# Fitting a minibinder to an aromatic surface

How can a small helical protein cover a patch of phenylalanine rings while accommodating the charged side chains and backbone groups around it? That is the problem posed by this site on a group II intron maturase-specific domain-containing protein from Actinomycetes. All structures and outcomes here are computed, and none has been confirmed by experiment.

Target: MTGVGLELHPDKTRIVYCKDSNRRGGFPHIEFTFLGFTFRPRSAKNKYGVVFTAFLPAVSKAALKRMSATVRAWNLQRRSGSETADLARMINPVVRGWLAHYGRFYRSALYPLLGRINFKLTRWIGKKYRLGWKQAARRTADGYKLRPRYFAHWTWVPPTGAVTRTTRAV

Starting binder, 67 residues: SLRAPAEALIDFAIEFYPRLARRVERMRRRWRRSGRSEAASRRTLREVAEAILEATGTDMEVIIPPQ

Predicted starting complex, target first:
Amino acid sequence: MTGVGLELHPDKTRIVYCKDSNRRGGFPHIEFTFLGFTFRPRSAKNKYGVVFTAFLPAVSKAALKRMSATVRAWNLQRRSGSETADLARMINPVVRGWLAHYGRFYRSALYPLLGRINFKLTRWIGKKYRLGWKQAARRTADGYKLRPRYFAHWTWVPPTGAVTRTTRAV
Amino acid sequence: SLRAPAEALIDFAIEFYPRLARRVERMRRRWRRSGRSEAASRRTLREVAEAILEATGTDMEVIIPPQ
């Protein structure tokens, strides 16, 4: 039904009142969802690192829920007979579409979903090679280091274990 | 105020739908000349949303609650 890469939202477009930018006293803020994006005040950072608040679109909750359902439907945990290339061939076209469409605005809203894909890939490695989580995470990270673009989303969210302990502490 | 929502949807339309860019830019100019009053911002927000729905063939109604 949706022909332009935007998810058709069955609910009508809606704007909730914004009394002012100061949220003291519990004043509501305006937000609306249109064609798969939710527009509302969001923290953003300029090229100089300065944080500011702007009214910006980002992927909607409904769109994220549908993408999560798609990831679950892949059933990666049951594909231990597949090779890594088979998984990449299956998921990369779908993930590239998500990044290209939903990632145009406020792309960090996608990071939890992409992290969930990494979690499932690490579990798949563990089942395929009969490894515990720690070893599976290391093997997944080694694959990332060798080919950091092997899975489309790795250019945005590296797999668990690809980050050093020192980097994680910061 | 509906000024920020209207500006955001205008930017979105221009970014996602290049075919609408000239039309939406004209809507933005008219809106700015109106002083961007609350009524003008509401009209502009609706016009831009409807232009997108028309261009995409999406059969939805735009509703902007009065509050």

Each mutant is built on the current lead, initially the starting binder, and compared with it.

## A4G/F12N

In the binder's first helix, Ala4 touches target Phe55, and Phe12 lies against target Phe34, Phe37, Phe39 and Phe105. Is A4G/F12N expected to keep, gain or lose binding?

Result: It is likely to lose a great deal, and has no reliable pose. Lost aromatic packing or a helix loosened by glycine could each be responsible.

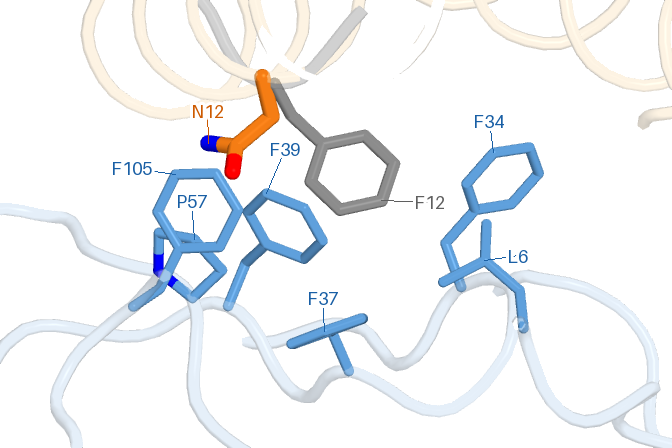
F12N laid onto the earlier pose near target Phe34, Phe37, Phe39 and Phe105, with the old side chain gray, the new one orange and target residues blue. In every panel, a dashed line is a polar contact in that particular model; only those that persist from model to model count as bonds in the text.

## P5L/P65I

Binder Pro5 rests on target Phe55, while Pro65, in the binder's tail, grazes target Tyr17. True or false: P5L/P65I strengthens predicted binding.

Result: False; modelled binding gets far weaker, and the binder's placement is uncertain. Either proline may supply a useful shape or stiffness.

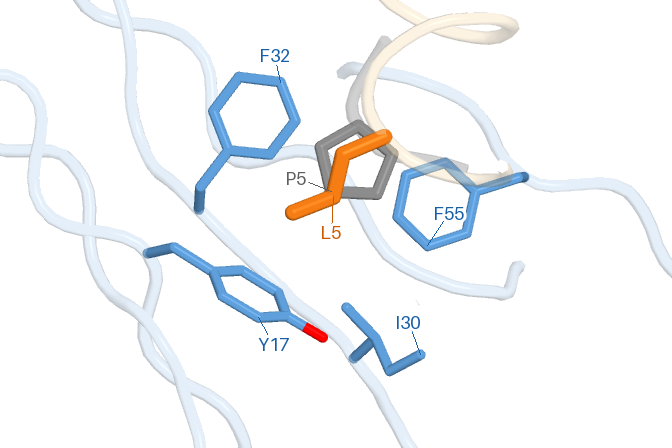
P5L with target Tyr17, Ile30, Phe32 and Phe55.

## P5A

Here only binder Pro5, the first-helix neighbor of target Phe55, changes. Will P5A let the modelled binder engage more strongly?

Result: No, less strongly in the prediction, with no dependable pose. Since alanine suits helices, the loss probably reflects the fit or rigidity of proline's ring.

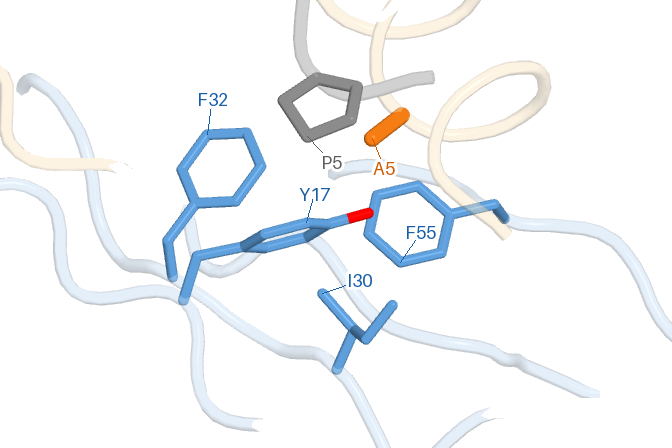
P5A with target Tyr17, Ile30, Phe32 and Phe55.

## E15W

Binder Glu15, late in the first helix, touches target Phe105 and hydrogen-bonds through its backbone to target Arg104. Should we expect E15W to keep, gain or lose binding?

Result: It is likely to lose binding. No trustworthy pose emerges, but the bulky indole may fit poorly here.

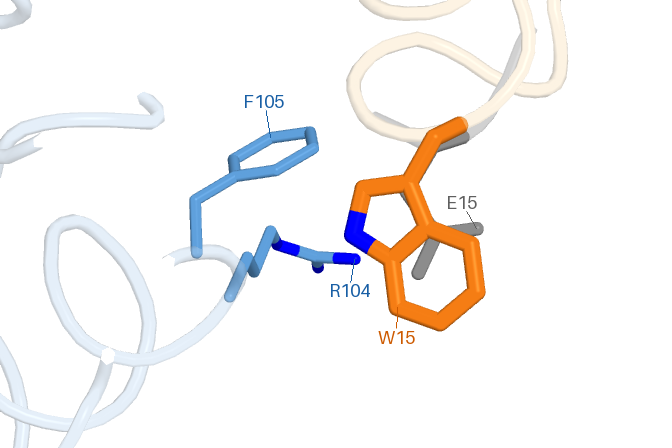
E15W beside target Arg104 and Phe105.

## A49M/M60E

Ala49, in the binder's third helix, contacts target Phe34; binder loop residue Met60 brushes target Asp11 and Lys12. True or false: A49M/M60E is predicted to strengthen binding.

Result: True, predicted binding improves, and this becomes the current lead. The pose shifts, Met49 reaches target Phe32 as well as Phe34, and Glu60 has no consistent partner. Added nonpolar packing is a plausible cause, though neither mutation is tested alone.

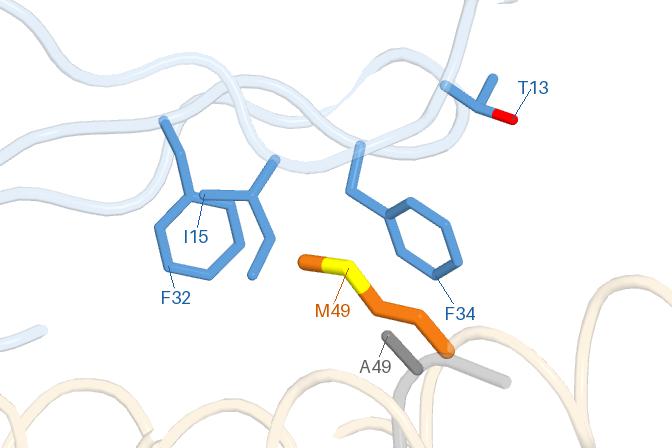
A49M with target Thr13, Ile15, Phe32 and Phe34.

## A8K/I64L

Binder Ala8, in the first helix, touches target Phe55, and Ile64, in the binder's strand, touches target His101. Will A8K/I64L give stronger computed binding?

Result: No, it is predicted to be far weaker. In an altered pose, Lys8 meets target Phe39, Phe55 and Pro57, and Leu64 meets target Cys18. Placing a charge among nonpolar rings may cost more than the contacts repay, although the strand mutation could also matter.

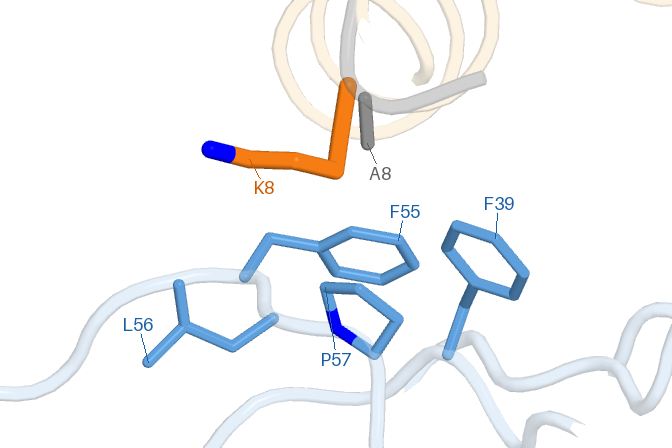
A8K with target Phe39, Phe55, Leu56 and Pro57.

## L9Q

Binder Leu9 extends from the first helix to target Phe34 and Phe39. Is L9Q likely to keep, gain or lose binding?

Result: A large loss is predicted, with no settled pose. Glutamine is similar in size, but its amide probably gives up water without finding hydrogen-bond partners among the rings.

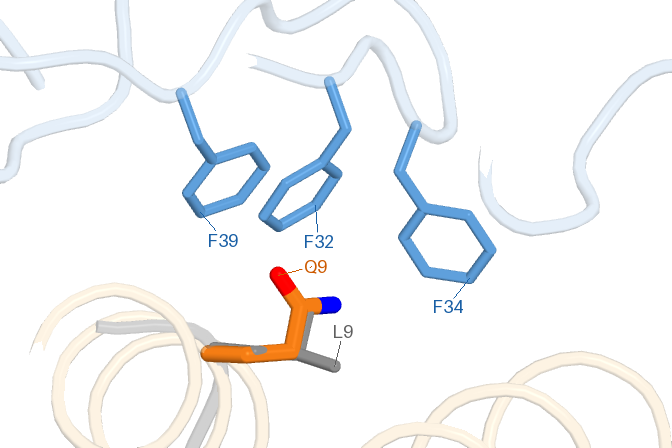
L9Q laid onto the earlier pose, with target Phe32, Phe34 and Phe39.

## F16M

Binder Phe16 ends the first helix against target Phe37, Arg104 and Phe105. True or false: F16M strengthens modelled binding.

Result: True, predicted binding improves, and F16M joins the current lead. Met16 touches the same residues in a shifted pose, so the contacts do not explain the gain. A flexible chain may settle more easily than a rigid ring.

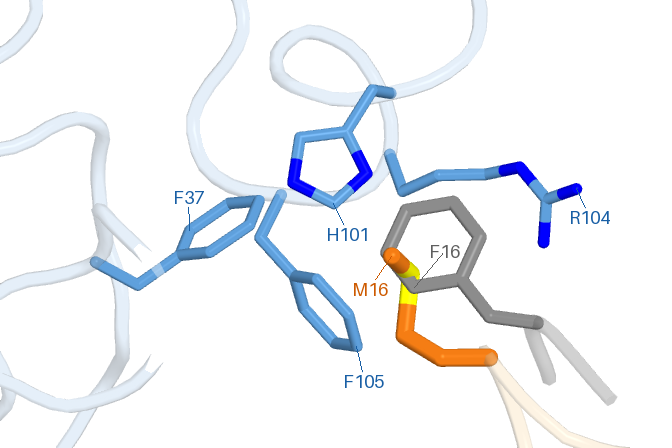
F16M with target Phe37, His101, Arg104 and Phe105.

## Y17F

Binder Tyr17, just past the first helix, skims target Leu35. Will Y17F, which removes its hydroxyl, tighten predicted binding?

Result: No, it is expected to bind about as strongly. The pose moves and Phe17 sits against target Leu35, apparently to little benefit. The current lead keeps tyrosine.

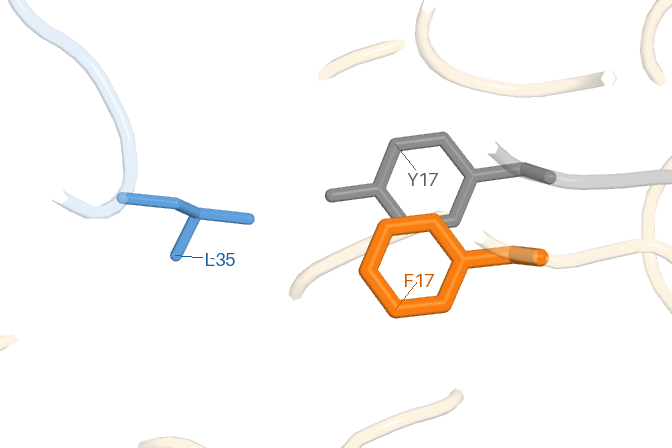
Y17F beside target Leu35.

## L53M/D59A

Binder Leu53, in the third helix, contacts target Phe34; binder loop residue Asp59 has no regular partner. Is L53M/D59A expected to keep, gain or lose binding?

Result: It is likely to keep it, and is not carried forward. Met53 still meets target Phe34, and Ala59 remains unengaged. Binder Ile63 gains target Val16 while binder Ala8 loses target Phe39, perhaps an even trade.

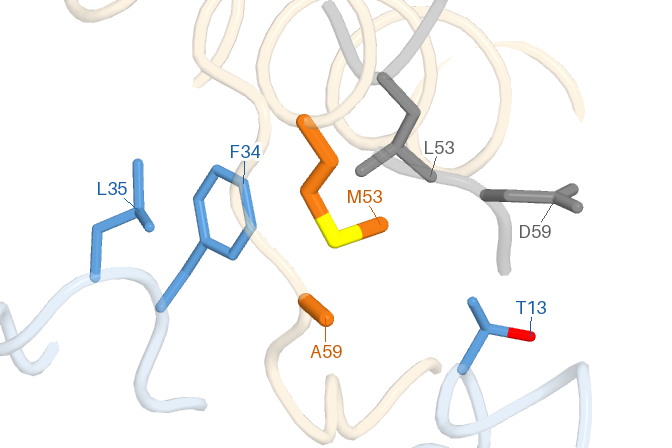
L53M/D59A with target Thr13, Phe34 and Leu35.

## S1K/I52L

The binder's terminal Ser1 grazes target Ile30, and its third-helix Ile52 rests on target Phe34. True or false: S1K/I52L improves predicted binding.

Result: False; computed binding is essentially unchanged, and the current lead stands. The pose shifts, Lys1 remains peripheral, Leu52 adds target Leu35, and binder Glu15 leans on target Arg104. These extra contacts bring no evident advantage.

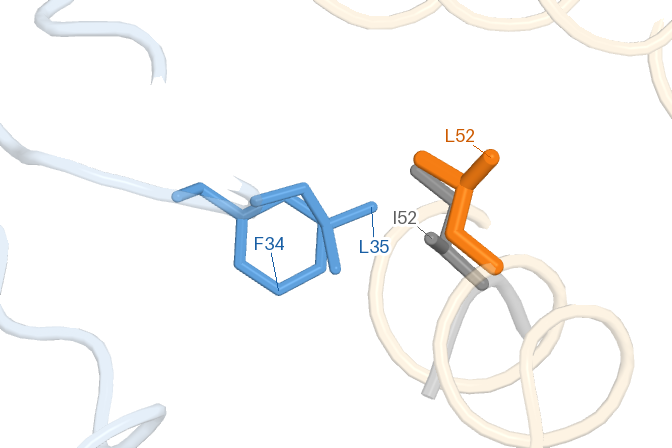
I52L with target Phe34 and Leu35.

## E15R

Binder Glu15 now forms a salt bridge with target Arg104, besides its backbone hydrogen bond and contact with target Phe105. Will the charge reversal E15R make the modelled binder engage more strongly?

Result: No, about as strongly by prediction, so glutamate stays. Arg15 loses the salt bridge, keeps the other contacts and hydrogen-bonds to the backbone of target Arg104; binder Glu60 gains target Lys12. The salt bridge seems replaceable.

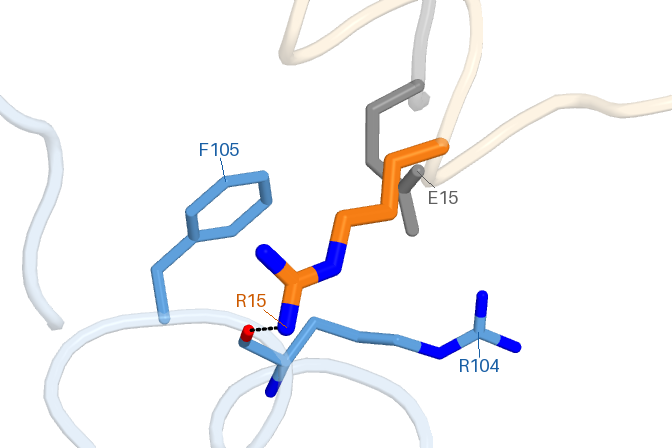
E15R beside target Arg104 and Phe105.

## F12V/I52V

Binder Phe12 nestles among target Phe37, Phe39, Pro57 and Phe105, and binder Ile52 touches target Phe34. Is shrinking both through F12V/I52V likely to keep, gain or lose binding?

Result: It is likely to lose binding. Val12 misses target Phe37 and binder Leu9 loses target Phe39, although binder Val52 and Tyr17 gain target Leu35. Valine may underfill the aromatic cluster, but the two mutations are not separated.

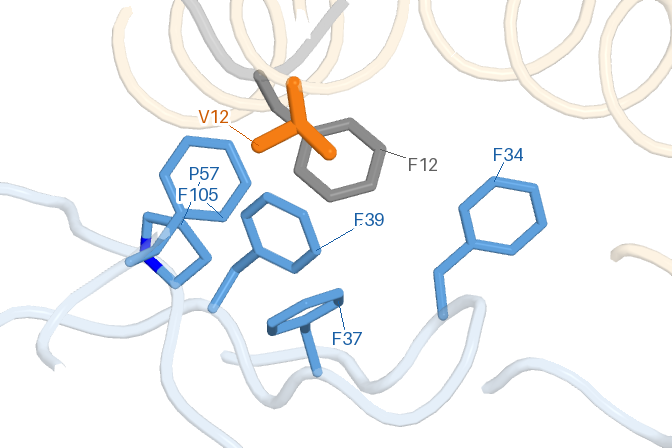
F12V with target Phe34, Phe37, Phe39, Pro57 and Phe105.

## E60M

Binder loop residue Glu60 now touches target Thr13. True or false: restoring methionine with E60M strengthens predicted binding.

Result: False; predicted binding hardly changes, and glutamate stays. In a shifted pose, Met60 brushes target Thr13 and Leu35, and binder Ile63 pairs backbones with target Thr13. This hints that Met49 mattered more in A49M/M60E.

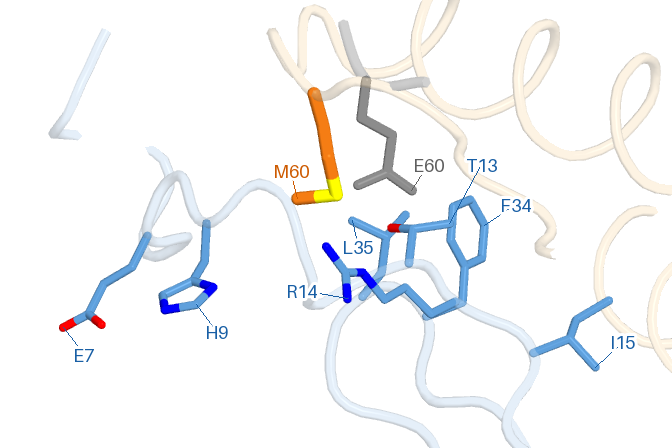
E60M with target Thr13, Arg14, Phe34 and Leu35.

## F12L/I52R

Binder Phe12 occupies the cluster around target Phe37 and Phe39, while binder Ile52 lies on target Phe34. Will F12L/I52R give a stronger modelled grip?

Result: No, a far weaker one is predicted, without a credible pose. Reduced packing at binder position 12, a charge beside nonpolar surface at 52, or both could explain it.

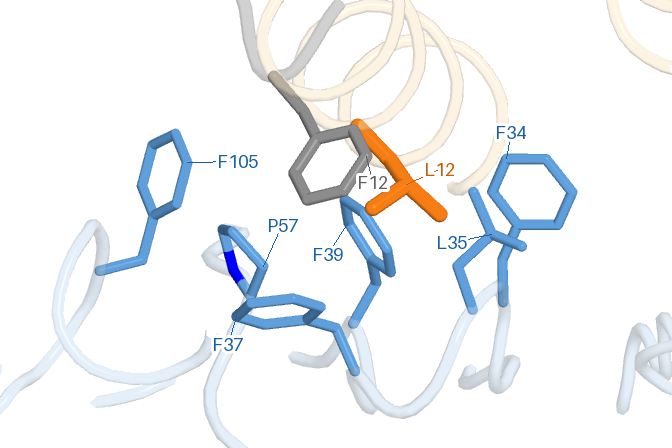
F12L laid onto the earlier pose, with target Phe37, Phe39, Pro57 and Phe105.

## P5M/T58D

Binder Pro5 contacts target Phe55; binder loop residue Thr58 makes no lasting contact. Should P5M/T58D be expected to keep, gain or lose binding?

Result: A loss is likely. Met5 spreads over target Cys18, Ile30, Phe32 and Phe55, Asp58 meets target Leu35, and binder Asp59 reaches target Lys12, but binder Leu9 loses target Phe39. Removing proline or setting a carboxylate against leucine may outweigh the additions.

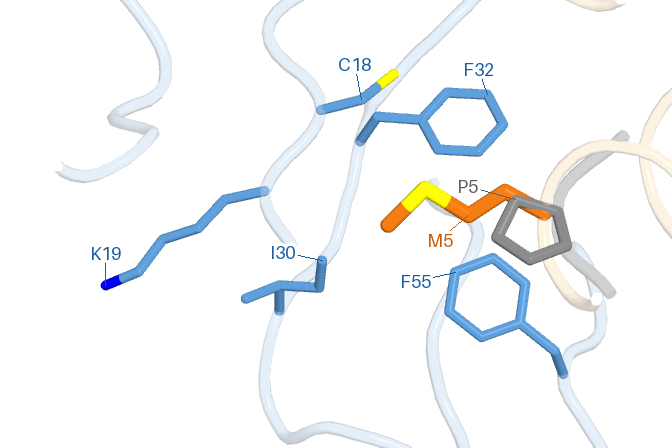
P5M with target Cys18, Ile30, Phe32 and Phe55.

## A4K/E60W

Binder Ala4 touches target Phe55, and binder Glu60 touches target Thr13. True or false: A4K/E60W strengthens computed binding.

Result: False; expected binding is about the same, and neither mutation is kept. Lys4 retains target Phe55, Trp60 meets target Arg14 and Leu35, and binder Leu53 and Ile63 gain target Leu35 and Ile15, respectively. Both mutated positions appear tolerant.

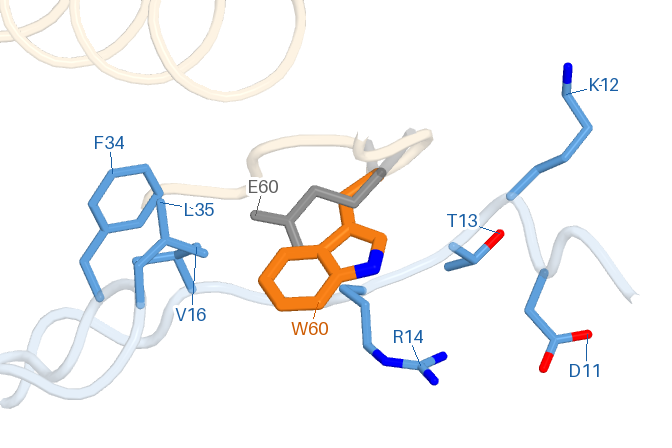
E60W with target Thr13, Arg14, Phe34 and Leu35.

## I52L/L53Y

Binder Ile52 and Leu53, neighbors in the third helix, both rest on target Phe34. Will I52L/L53Y let the modelled binder engage more strongly?

Result: Yes, more strongly by prediction, making this the current lead. The pose shifts and both residues retain target Phe34. Leu52 adds target Leu35, while Tyr53 adds target Thr13 and Arg14, hydrogen-bonding to the latter's backbone. Binder Phe12 and Tyr17 also gain target Leu35 and binder Glu15 leans on target Arg104, while binder Leu9 loses target Phe34.

Tyrosine may suit this boundary by offering both a ring and a hydroxyl. The neutral S1K/I52L result points toward Tyr53, though it may need Leu52 beside it.

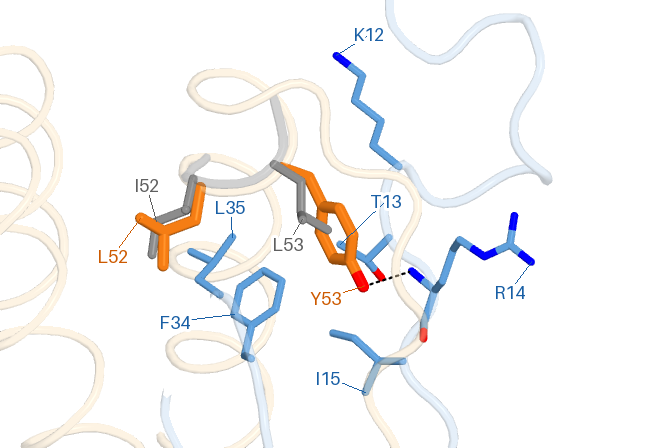
I52L/L53Y, with the old binder laid onto the new pose, near target Thr13, Arg14, Phe34 and Leu35.

## E15Q/V62I

Binder Glu15 contacts target Arg104 and Phe105. In the binder's strand, Val62 pairs backbones with target Arg14 and Val16 and touches target Phe32 and Phe34. Is E15Q/V62I expected to keep, gain or lose binding?

Result: It is likely to lose binding. Gln15 loses the salt bridge and packing with target Arg104, and Ile62 loses target Phe32, which binder Leu9 picks up. Binder Ile64 loses its backbone bond to target Cys18, and binder Pro66 leaves target Cys18 and Lys19. Because E15R tolerated losing the salt bridge, strand disruption is a plausible, unproven cause.

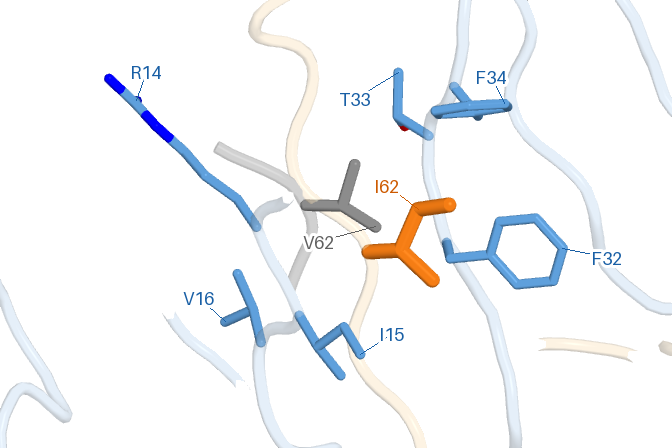
V62I with target Arg14, Val16, Phe32 and Phe34.

## What the target wants

The best design is the I52L/L53Y mutant, which carries F16M/A49M/I52L/L53Y/M60E overall. Its predicted binding is far better than the starting binder's, and its interface is confidently modelled.

Final sequence: SLRAPAEALIDFAIEMYPRLARRVERMRRRWRRSGRSEAASRRTLREVMEALYEATGTDEEVIIPPQ

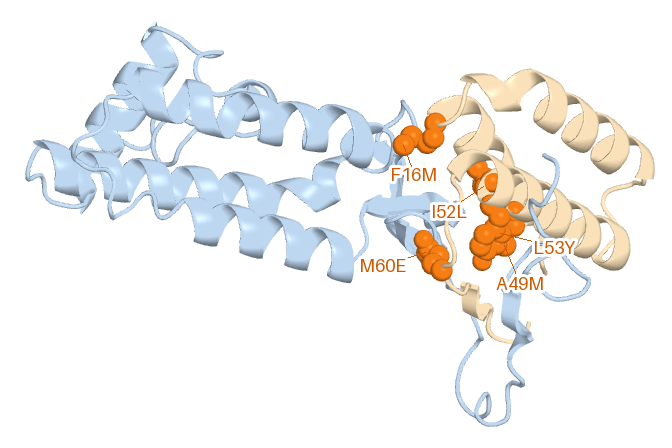
The final complex, with the target pale blue, the binder pale orange and side chains that differ from the start as orange spheres.

The predictions favor nonpolar side chains along the binder's first helix: proline at 5 against target Phe55, a small residue at 8 and leucine at 9 against target Phe39, phenylalanine at 12 within the aromatic cluster, and flexible methionine at 16 beside target Phe37 and Phe105.

On the third helix, they favor the combination of Met49 against target Ile15 and Phe32, Leu52 against target Phe34 and Leu35, and Tyr53 reaching the backbone of target Arg14. Binder Val62 and Ile64 complete the modelled interface by pairing with the target backbone at Arg14, Val16 and Cys18.

Binder positions 1, 4, 59 and 60 appear permissive, and 15 accepts glutamate or arginine but fares worse with tryptophan. The predictions disfavor designs that replace binder Pro5, shrink binder Phe12, disturb the strand pairing or put polar groups into the middle of the aromatic patch, though several of these lessons rest on paired mutations.